# A nanobody interface with QueH

The target is the bacterial epoxyqueuosine reductase QueH.

Target sequence: MKKLLLHTCCGPCLMYPGTKLREKFEVSVFYFNPNIHPDLEYKERLKNAKIVSKSLGFKFVEGEYRPKTYFKKLQKNPQASRCENCYQIRLEETAKKAGKDNFSHFSTTLLVSPYQNRELIIRIGNEIGLKYGVKFVDEDFRPGFKEGREMAKDLNLYLQNFCGCSFSFVEKFNWSEPCKGRTLTRGNGGSGSV

Starting nanobody, numbered sequentially along the chain: QVQLQESGGGLVQPGGSLRLSCAASGSTSNILLMGWYRQAPGKQREQVATILGRSLPSYADSVKGRFTISRDNAKNTVYLQMNSLKPEDTAVYYCNAHRVTREQELEDSWGQGTQVTVSS

Predicted complex (target, then binder):
């Protein structure tokens, strides 16, 4: 069975894509989310992702958590939207890891969210896949979004109302158009902690 | 602790059907996954079918299209409908459950097993 490295943003986001992909691939989870702040939020999501991964029988790999480096990388391409840069950072690290560890495929649980820019994720995923010699899987996981959230509630798993970055935390009151290049006003928390 | 009790095994001819049941009791809150594994003599235990949460099934290739897993959450019971049975399906079938503890650890529980024999 072909090996797939699955970038995973949270436990609930893994549930539907994981059950679908495990029938086709030998799946390993790659938790690389330098965008998640503060550290306690990162650790809570990490814990739930580990639980779901273990239950599905997936190997679990934690990527580096270096938020300061992440913010520097977000600023490198001011022509691209914040979300475009964030997709690039997370998907590139996933494909790089997949290439090093002899995975043939990679994908992301971001594809489960109707609030993410699917077309942009696919374009970036395919470009990065060509760069690192690893095929991006663009399956439409959005049918499982509500079911994953409902299961997380039923199981008392940690559930957040936003899908992964400090900026989306501020945007949670306007879920209809996250990641559309909007300028965010910094909230009371700010960035800068590890 | 979750306690699991299987039932529904037996002897059946090739092409026949059986329905296995697994009732969970004890600490049944926060069951993340329930499923069925099987072990034939001299072989390692293998996954047959699992259901994540209430409604997300996964199947081994060898049983896909022939077996159906379902869960009755009101009764904390999982079922395995096995159709078009083959001699290769002969094994002890074990129920498995994964519960998330309050410390957010995964607790693994197993039933005693039920024998399924497919023979003419």
């Amino acid at each position: 069975m072909k090996k797939l490295l699955l970038h995973t943003c949270c436990g609930p986001c893994l549930m539907y894509p994981g059950t679908k992909l495990r029938e086709k691939f030998e799946v390993s989870v790659f938790y690389f989310n330098p965008n998640i702040h503060p550290d306690l939020e990162y650790k809570e999501r990490l814990k739930n992702a580990k639980i779901v991964s273990k239950s599905l029988g997936f190997k679990f790999v934690e990527g580096e958590y270096r938020p300061k480096t992440y913010f520097k990388k977000l600023q490198k391409n001011p022509q691209a939207s914040r979300c475009e840069n964030c997709y690039q950072i997370r998907l590139e690290e996933t494909a790089k890891k997949a290439g090093k560890d002899n995975f043939s495929h990679f994908s992301t649980t971001l594809l489960v969210s109707p609030y993410q820019n699917r077309e942009l994720i696919i374009r970036i995923g395919n470009e990065i896949g060509l760069k690192y010699g690893v095929k991006f899987v663009d399956e439409d996981f959005r049918p499982g979004f509500k079911e994953g959230r409902e299961m997380a509630k039923d199981l008392n798993l940690y559930l957040q109302n936003f899908c992964g970055c400090s900026f989306s935390f501020v945007e949670k009151f306007n879920w209809s158009e996250p990641c559309k290049g909007r300028t965010l006003t910094r909230g009371n928390g700010g960035s800068g902690s590890v | 602790q979750v306690q699991l009790q299987e039932s529904g095994g037996g002897l059946v001819q090739p092409g026949g059907s059986l329905r296995l049941s697994c009732a969970a009791s004890g600490s049944t809150s926060n069951i993340l996954l329930m499923g069925w594994y099987r072990q034939a003599p001299g072989k390692q235990r293998e996954q047959v079918a699992t259901i994540l949460g209430r409604s997300l099934p996964s199947y081994a290739d060898s049983v896909k299209g022939r077996f159906t897993i379902s869960r009755d959450n009101a009764k904390n019971t999982v079922y395995l409908q096995m159709n078009s049975l083959k001699p290769e399906d002969t094994a002890v079938y074990y129920c498995n459950a994964h519960r998330v503890t309050r410390e957010q650890e995964l607790e693994d529980s197993w039933g005693q097993g039920t024998q399924v024999t497919v023979s003419s």

All structures and outcomes here are computed by a structural model, so they are plausible predictions that no measurement has verified.

## The CDR3 and CDR2 surfaces

The first variant carries p.Leu106Phe in the binder's CDR3, and predicted binding is much weaker than for the starting design. Binder Leu106 rests against Lys54 and Ser55 on a target helix, whereas with phenylalanine the model cannot place the nanobody reliably. Both side chains are hydrophobic, so the likely difficulty is shape: a broad, rigid ring may not settle where the smaller leucine does. The starting design remains the running best.

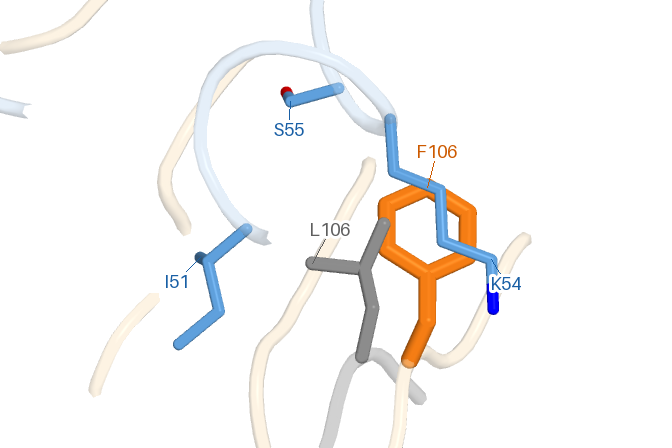
The p.Leu106Phe site with target Ile51, Lys54 and Ser55, showing the old side chain in gray, the new one in orange and target residues in blue. Each close-up shows one of several predicted models, with close polar atoms joined by dashes; some don't hold up in repeat predictions, and the text doesn't count them.

Next come two CDR2 replacements together, p.Thr50Trp and p.Leu56Tyr, and computed binding goes down sharply. In the running best, binder Thr50 hydrogen-bonds to target Arg22, while binder Leu56 nestles among target Met15, Tyr16, Thr19, Glu147 and Met151. The variant has no dependable bound arrangement. Large aromatics could crowd either site, but the pair does not tell us how to divide the blame, and neither is kept.

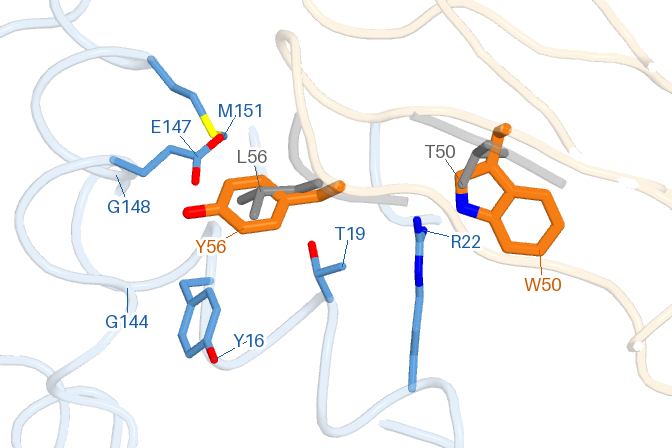
The replacements p.Thr50Trp and p.Leu56Tyr, with target residues including Tyr16, Thr19, Arg22, Glu147 and Met151.

On its own, p.Thr50Gln is strongly disfavored by the calculation. Glutamine could in principle accept a hydrogen bond from target Arg22, as the threonine does, yet no convincing complex emerges. Both replacements at binder position 50 are larger than threonine, which suggests that polarity is not enough and the hydrogen-bonding group must sit close to the backbone. Threonine stays.

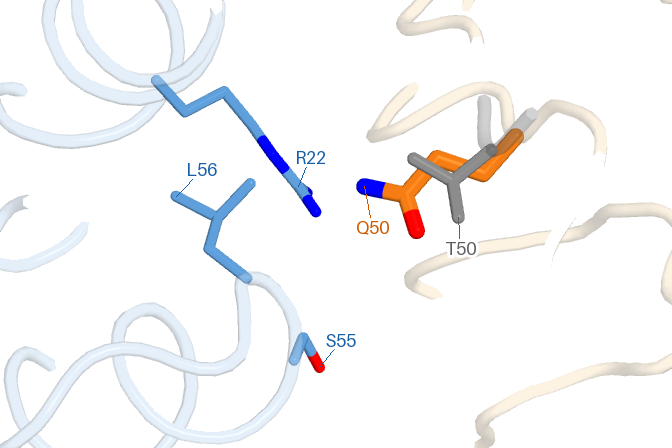
The p.Thr50Gln site beside target Arg22, Ser55 and Leu56.

## CDR1 beside target Leu155

In CDR1, p.Asn30Trp is predicted to diminish binding. Binder Asn30 only grazes target Asp154, Leu155 and Asn156, where a helix gives way to a loop. Tryptophan makes fuller contact with target Leu155 and Asn156, so the contacts alone do not explain the loss. Perhaps a bulky ring at this edge makes the rest of CDR1 harder to seat. The replacement is dropped.

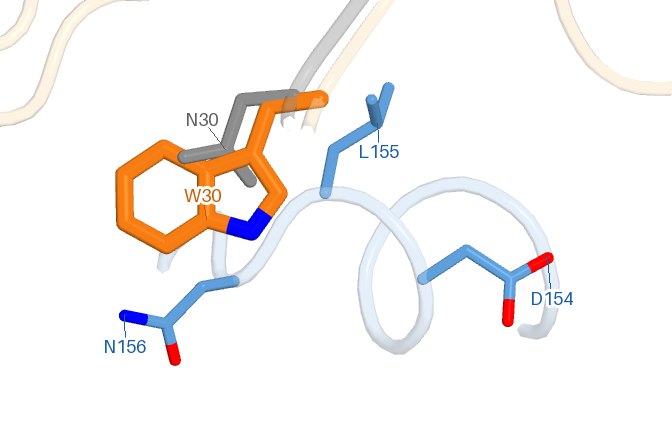
The p.Asn30Trp site with target Asp154, Leu155 and Asn156.

Two residues along, p.Leu32Ala makes predicted binding far weaker. Binder Leu32 lies against both Ser55 and Leu155 of the target, bridging helices that are distant in sequence. With alanine, the position of the nanobody becomes uncertain. A methyl group presumably cannot span that gap and leaves hydrophobic surface uncovered. The running best is still the starting design.

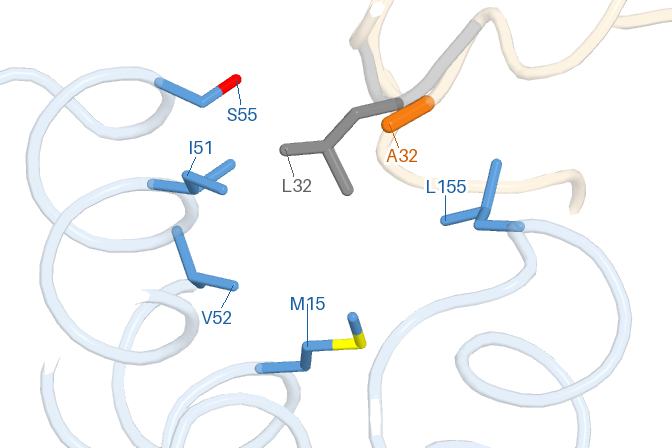
The p.Leu32Ala variant laid onto the earlier design's pose, with target Met15, Ile51, Val52, Ser55 and Leu155.

## Along CDR2 and at the base of CDR3

The CDR2 replacement p.Pro57His has a negative predicted effect. Proline and histidine alike merely brush target Thr19 and Glu23, and the differences appear among their neighbors. Binder Thr50 loses its hydrogen bond to target Arg22, binder Leu52 comes away from target Thr19, and binder Ser58 no longer bonds to that threonine's backbone. Position 57 therefore seems to influence how the surrounding stretch of CDR2 lies. Histidine is not carried forward.

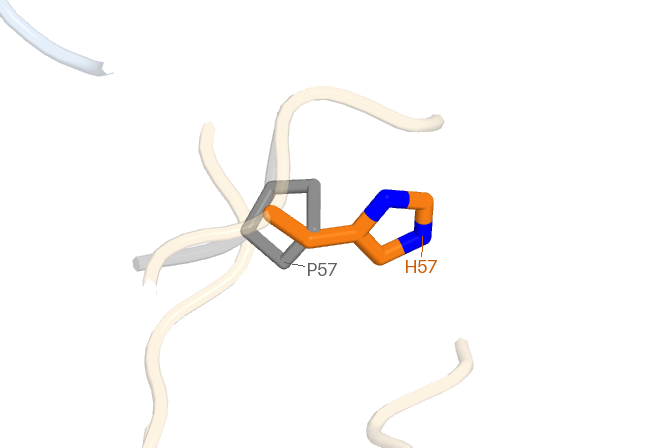
The p.Pro57His site, with no target residue near enough to be drawn.

With p.His98Phe, at the base of CDR3, computed binding falls steeply. Binder His98 both leans on target Ser55 and hydrogen-bonds to it, while the phenylalanine variant cannot be positioned with any certainty. Phenylalanine keeps a flat ring but lacks the nitrogens that let histidine donate or accept a hydrogen bond. That polar pairing is probably what the site needs, and histidine is retained.

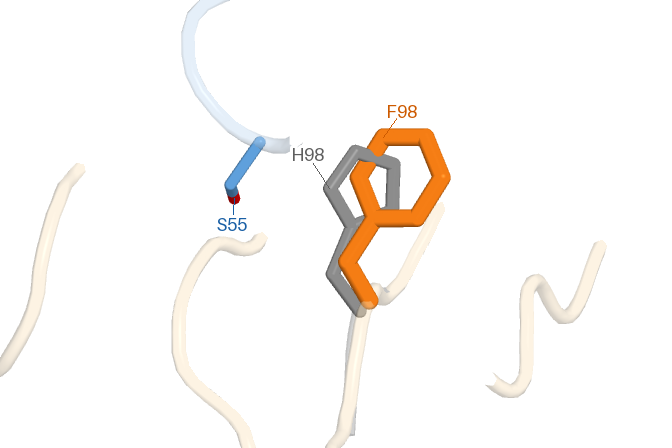
The p.His98Phe variant superimposed on the earlier design's pose, next to target Ser55.

Back in CDR2, p.Leu52Ile is predicted to boost binding. Binder Leu52 contacts target Met15, Thr19 and Leu56; isoleucine keeps these partners and also reaches target Met151. The two side chains are isomers, so moving the branch closer to the backbone apparently gives a better fit to this largely hydrophobic patch without adding volume.

The neighbors adjust as well. Binder Asn30 now lies against target Leu155, binder Leu32 against target Met15, and binder Thr50 against target Arg22. In exchange, binder Arg54 gives up its salt bridge to target Asp154, and binder Leu56 loses its packing with target Thr19 and Met151. A design can thus lose a salt bridge and still be favored overall. This variant becomes the running best.

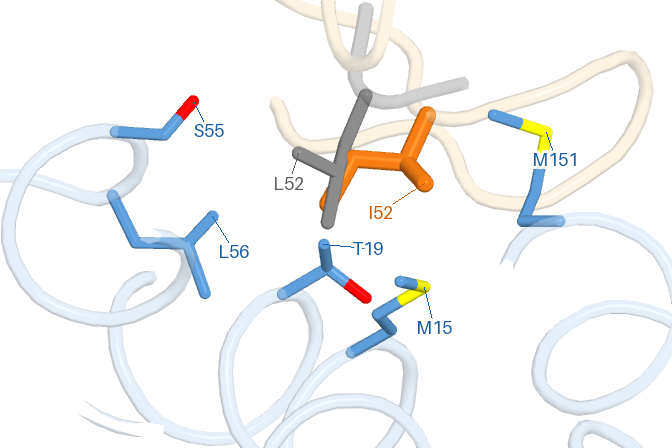
The p.Leu52Ile site among target Met15, Thr19, Ser55, Leu56 and Met151.

Adding p.Gly53Asn at the adjacent position gives much weaker predicted binding. Binder Gly53 has only glancing contact with target Glu147 and Met151, yet asparagine leaves the model without a trustworthy complex. Glycine may be needed because space is tight, or because the CDR2 turn relies on its backbone freedom. The contacts do not distinguish these explanations, and glycine stays.

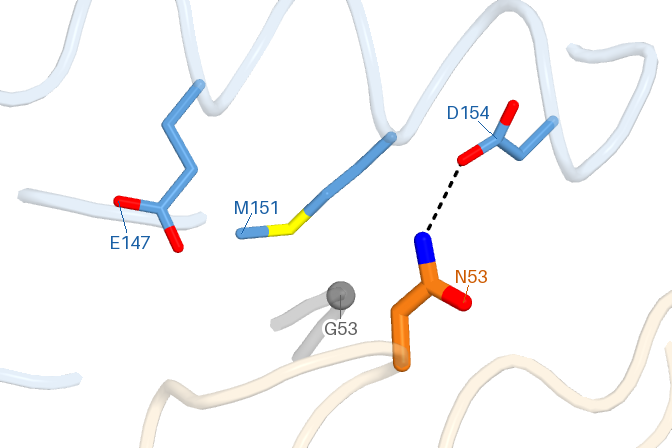
The p.Gly53Asn site with target Glu147, Met151 and Asp154.

## The CDR1 edge and the CDR2 flank

The CDR1 replacement p.Asn30Gly is favored by the calculation. In the running best, binder Asn30 sits against target Leu155, which glycine hardly reaches, so the gain does not come from an added contact. Taken with the earlier tryptophan result, this suggests that a side chain here gets in the way, or that the loop benefits from a more adaptable backbone. The running best now carries both Gly30 and Ile52.

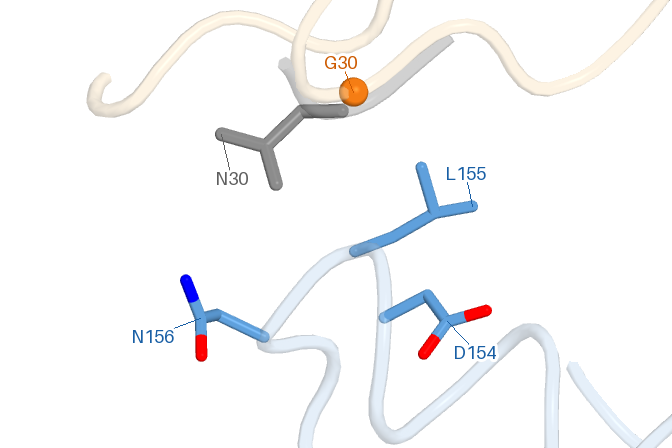
The p.Asn30Gly site alongside target Asp154, Leu155 and Asn156.

The next variant combines p.Ile31Gly in CDR1 with p.Tyr59Ala in CDR2, and the predicted effect is strongly negative. Binder Ile31 lightly touches target Met151 and Leu155, and binder Tyr59 hydrogen-bonds through its backbone to target Glu23. With both side chains cut back, no reliable binding mode is found. Alanine could still make that backbone bond, so direct contacts explain little. One or both side chains may instead support the nanobody's own structure. Neither replacement is kept.

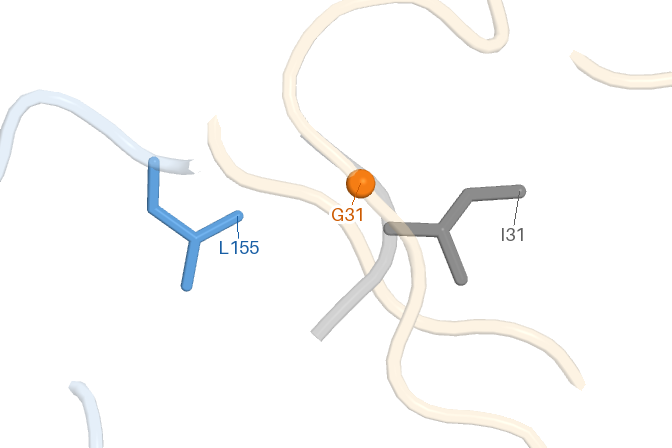
The p.Ile31Gly site near target Leu155, with the variant laid onto the earlier design's pose.

When p.Leu32Ala is tried in the background of Gly30 and Ile52, computed binding again goes down sharply. Binder Leu32 here lies against target Met15 and Leu155, and shortening it once more leaves the complex ill defined. The same result in two backgrounds strengthens the case for this leucine as a hydrophobic anchor. The running best is unchanged.

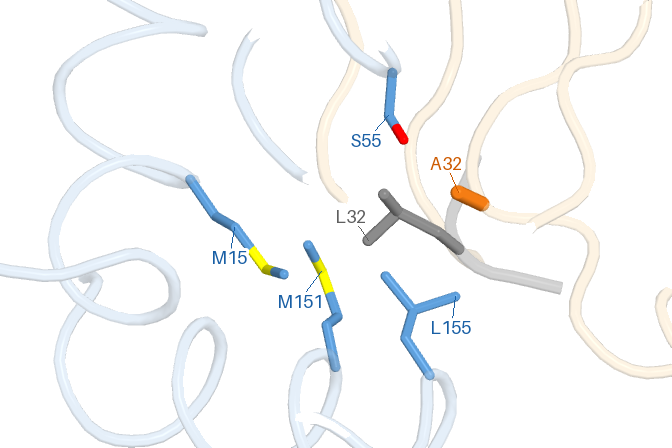
The p.Leu32Ala site with target Met15, Ser55, Met151 and Leu155.

## The CDR3 loop and the center of CDR2

Pairing p.Pro57Val in CDR2 with p.Gln104Lys in CDR3 makes predicted binding stronger. Binder Val57, like the proline, only skims target Thr19 and Glu23. Binder Lys104 keeps the glutamine's contact with target Lys47 and adds hydrogen bonds to the backbone of target Leu155 and Asn156. Backbone carbonyls at the end of a helix are natural partners for lysine's positively charged tip.

Meanwhile, binder Ser55 gains a hydrogen bond from its backbone to target Glu147, and binder Ser58 shifts its packing from target Thr19 to Arg22. The lysine offers the more visible explanation, but valine may be helping CDR2 settle, and neither replacement is tested alone. Both enter the running best.

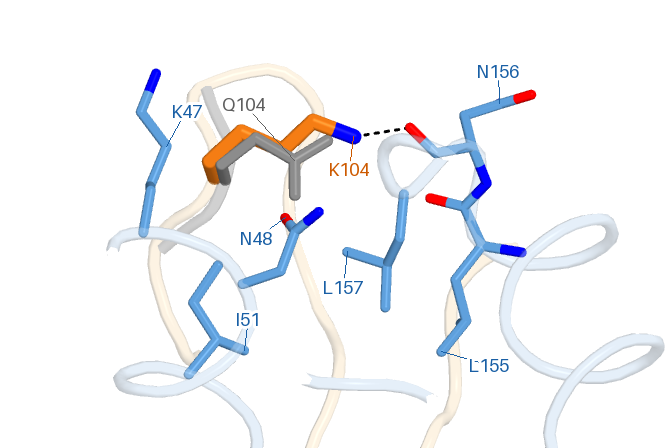
The p.Gln104Lys site with target Lys47, Asn48, Ile51, Leu155, Asn156 and Leu157.

Together, p.Leu56Tyr and p.Tyr59Phe in CDR2 are predicted to diminish binding greatly. Binder Leu56 contacts target Met15, Tyr16 and Glu147. Tyrosine keeps these, extends to target Thr19, Gly144 and Met151, and hydrogen-bonds to the backbone of target Gly144 and Gly148. Binder Phe59 preserves the backbone bond to target Glu23, and binder Lys104 gains a hydrogen bond to target Asn48 and contact with target Ile51.

However, binder Leu32 and Ile52 both separate from target Met15, and binder Thr50 loses its packing against target Arg22. The tyrosine may win its own contacts by displacing its neighbors, which would fit the earlier variant containing it. It never appears alone, though, and removing the hydroxyl from binder Tyr59 could also matter. The pair is set aside.

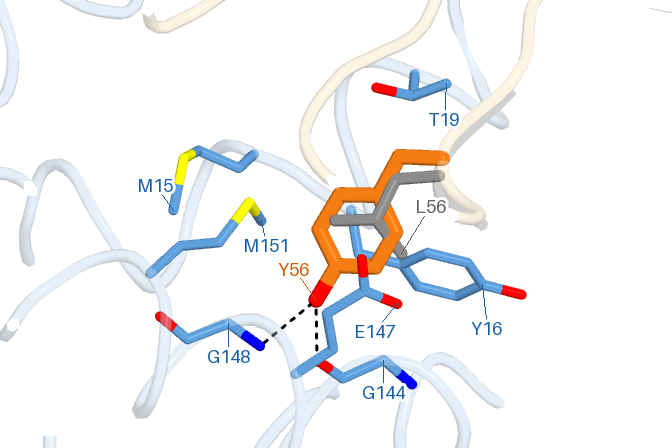
The p.Leu56Tyr site among target Met15, Tyr16, Thr19, Gly144, Glu147, Gly148 and Met151.

Another CDR2 pair, p.Ile52Leu with p.Val57Thr, is heavily disfavored by the calculation. Where binder Ile52 reaches target Met15, Thr19, Leu56 and Met151, the restored leucine holds only Met15. Binder Thr57 stays as marginal to the interface as valine. Binder Arg54 recovers its salt bridge to target Asp154, and binder Leu56 and Ser58 gain contact with target Thr19 and Glu23, respectively.

Against that, binder Leu32 leaves target Met15, binder Thr50 no longer rests on target Arg22, and binder Ser58 loses its bond to the backbone of target Thr19. The result agrees with the earlier preference for isoleucine, although threonine may share responsibility. The running best keeps Ile52 and Val57.

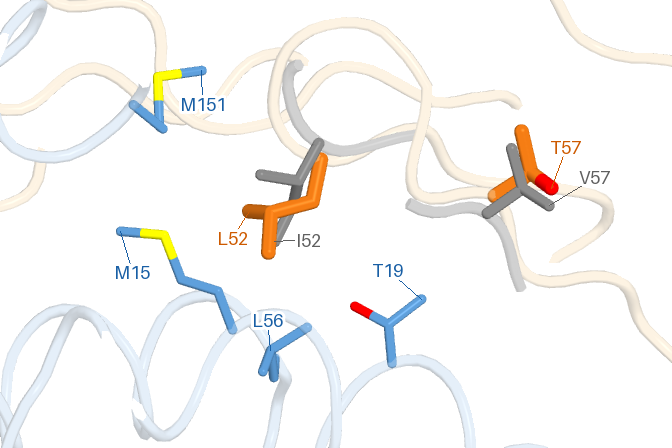
The replacements p.Ile52Leu and p.Val57Thr, with target Met15, Thr19, Leu56 and Met151.

With p.Leu56Pro in CDR2, predicted binding is far weaker. The leucine's contacts with target Met15, Tyr16 and Glu147 give way to a complex the model cannot settle on. Proline has less reach, restricts the backbone and lacks an amide hydrogen, any of which could disturb this closely fitted loop. Leucine stays.

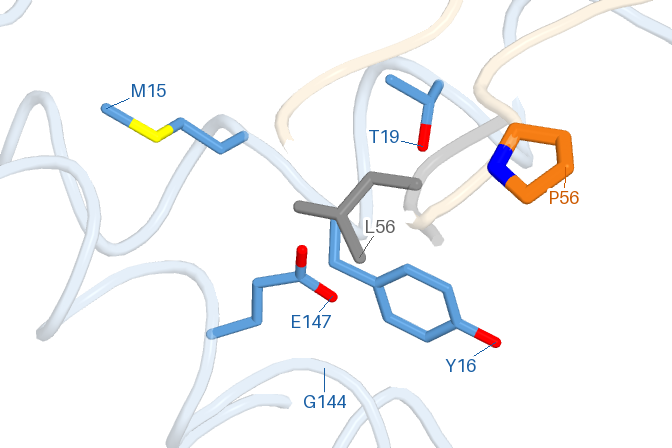
The p.Leu56Pro variant overlaid on the earlier design's pose, with target Met15, Tyr16, Thr19, Gly144 and Glu147.

## The interface as a whole

The best design overall carries p.Asn30Gly, p.Leu52Ile, p.Pro57Val and p.Gln104Lys. Its predicted binding is much stronger than that of the starting nanobody, and its interface is modelled with confidence.

Final sequence: QVQLQESGGGLVQPGGSLRLSCAASGSTSGILLMGWYRQAPGKQREQVATIIGRSLVSYADSVKGRFTISRDNAKNTVYLQMNSLKPEDTAVYYCNAHRVTREKELEDSWGQGTQVTVSS

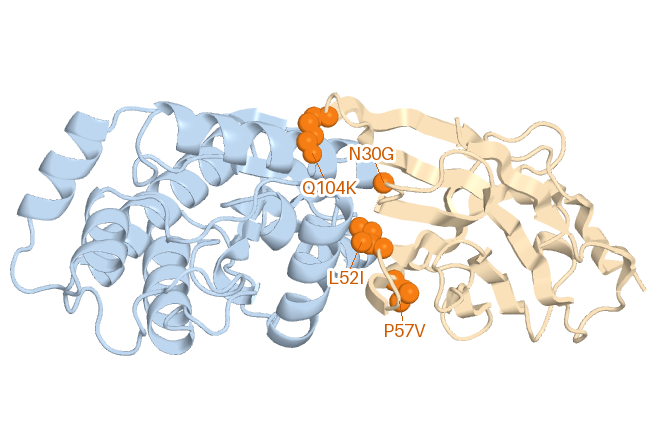
The whole final complex, with the target in pale blue, the binder in pale orange and the side chains that differ from the start as orange spheres.

Against QueH, the predictions favor a center of branched aliphatic side chains. Binder Leu32, Ile52 and Leu56 converge on target Met15 and between them cover target Tyr16, Thr19, Leu56, Met151 and Leu155. Isoleucine is preferred to leucine at binder position 52, and glycine is the favored choice among those tried at positions 30 and 53.

Around that center, they favor well-placed polar groups: binder Thr50 and Ser58 for target Arg22, binder Ser55 for target Glu147, and binder His98 for target Ser55. The binder's framework Lys64 supplies a salt bridge to target Glu23, while its Val100 and Leu106 cover the target helix bearing Ile51, Lys54 and Ser55. Binder Val57 and Lys104 are favored as a pair, with the lysine reaching the backbone of target Leu155 and Asn156.

On the binder, the predictions argue against shortening Leu32, enlarging positions 30, 50, 53 or 106, exchanging His98 for a nonpolar ring, or placing proline at 56 or histidine at 57. Tyrosine at 56, threonine at 57 and the replacements at 31 and 59 are disfavored only on the evidence of paired changes. Extra contacts at a single residue are a poor guide here, so judge each replacement by what also happens to its neighbors, especially around target Met15 and Arg22.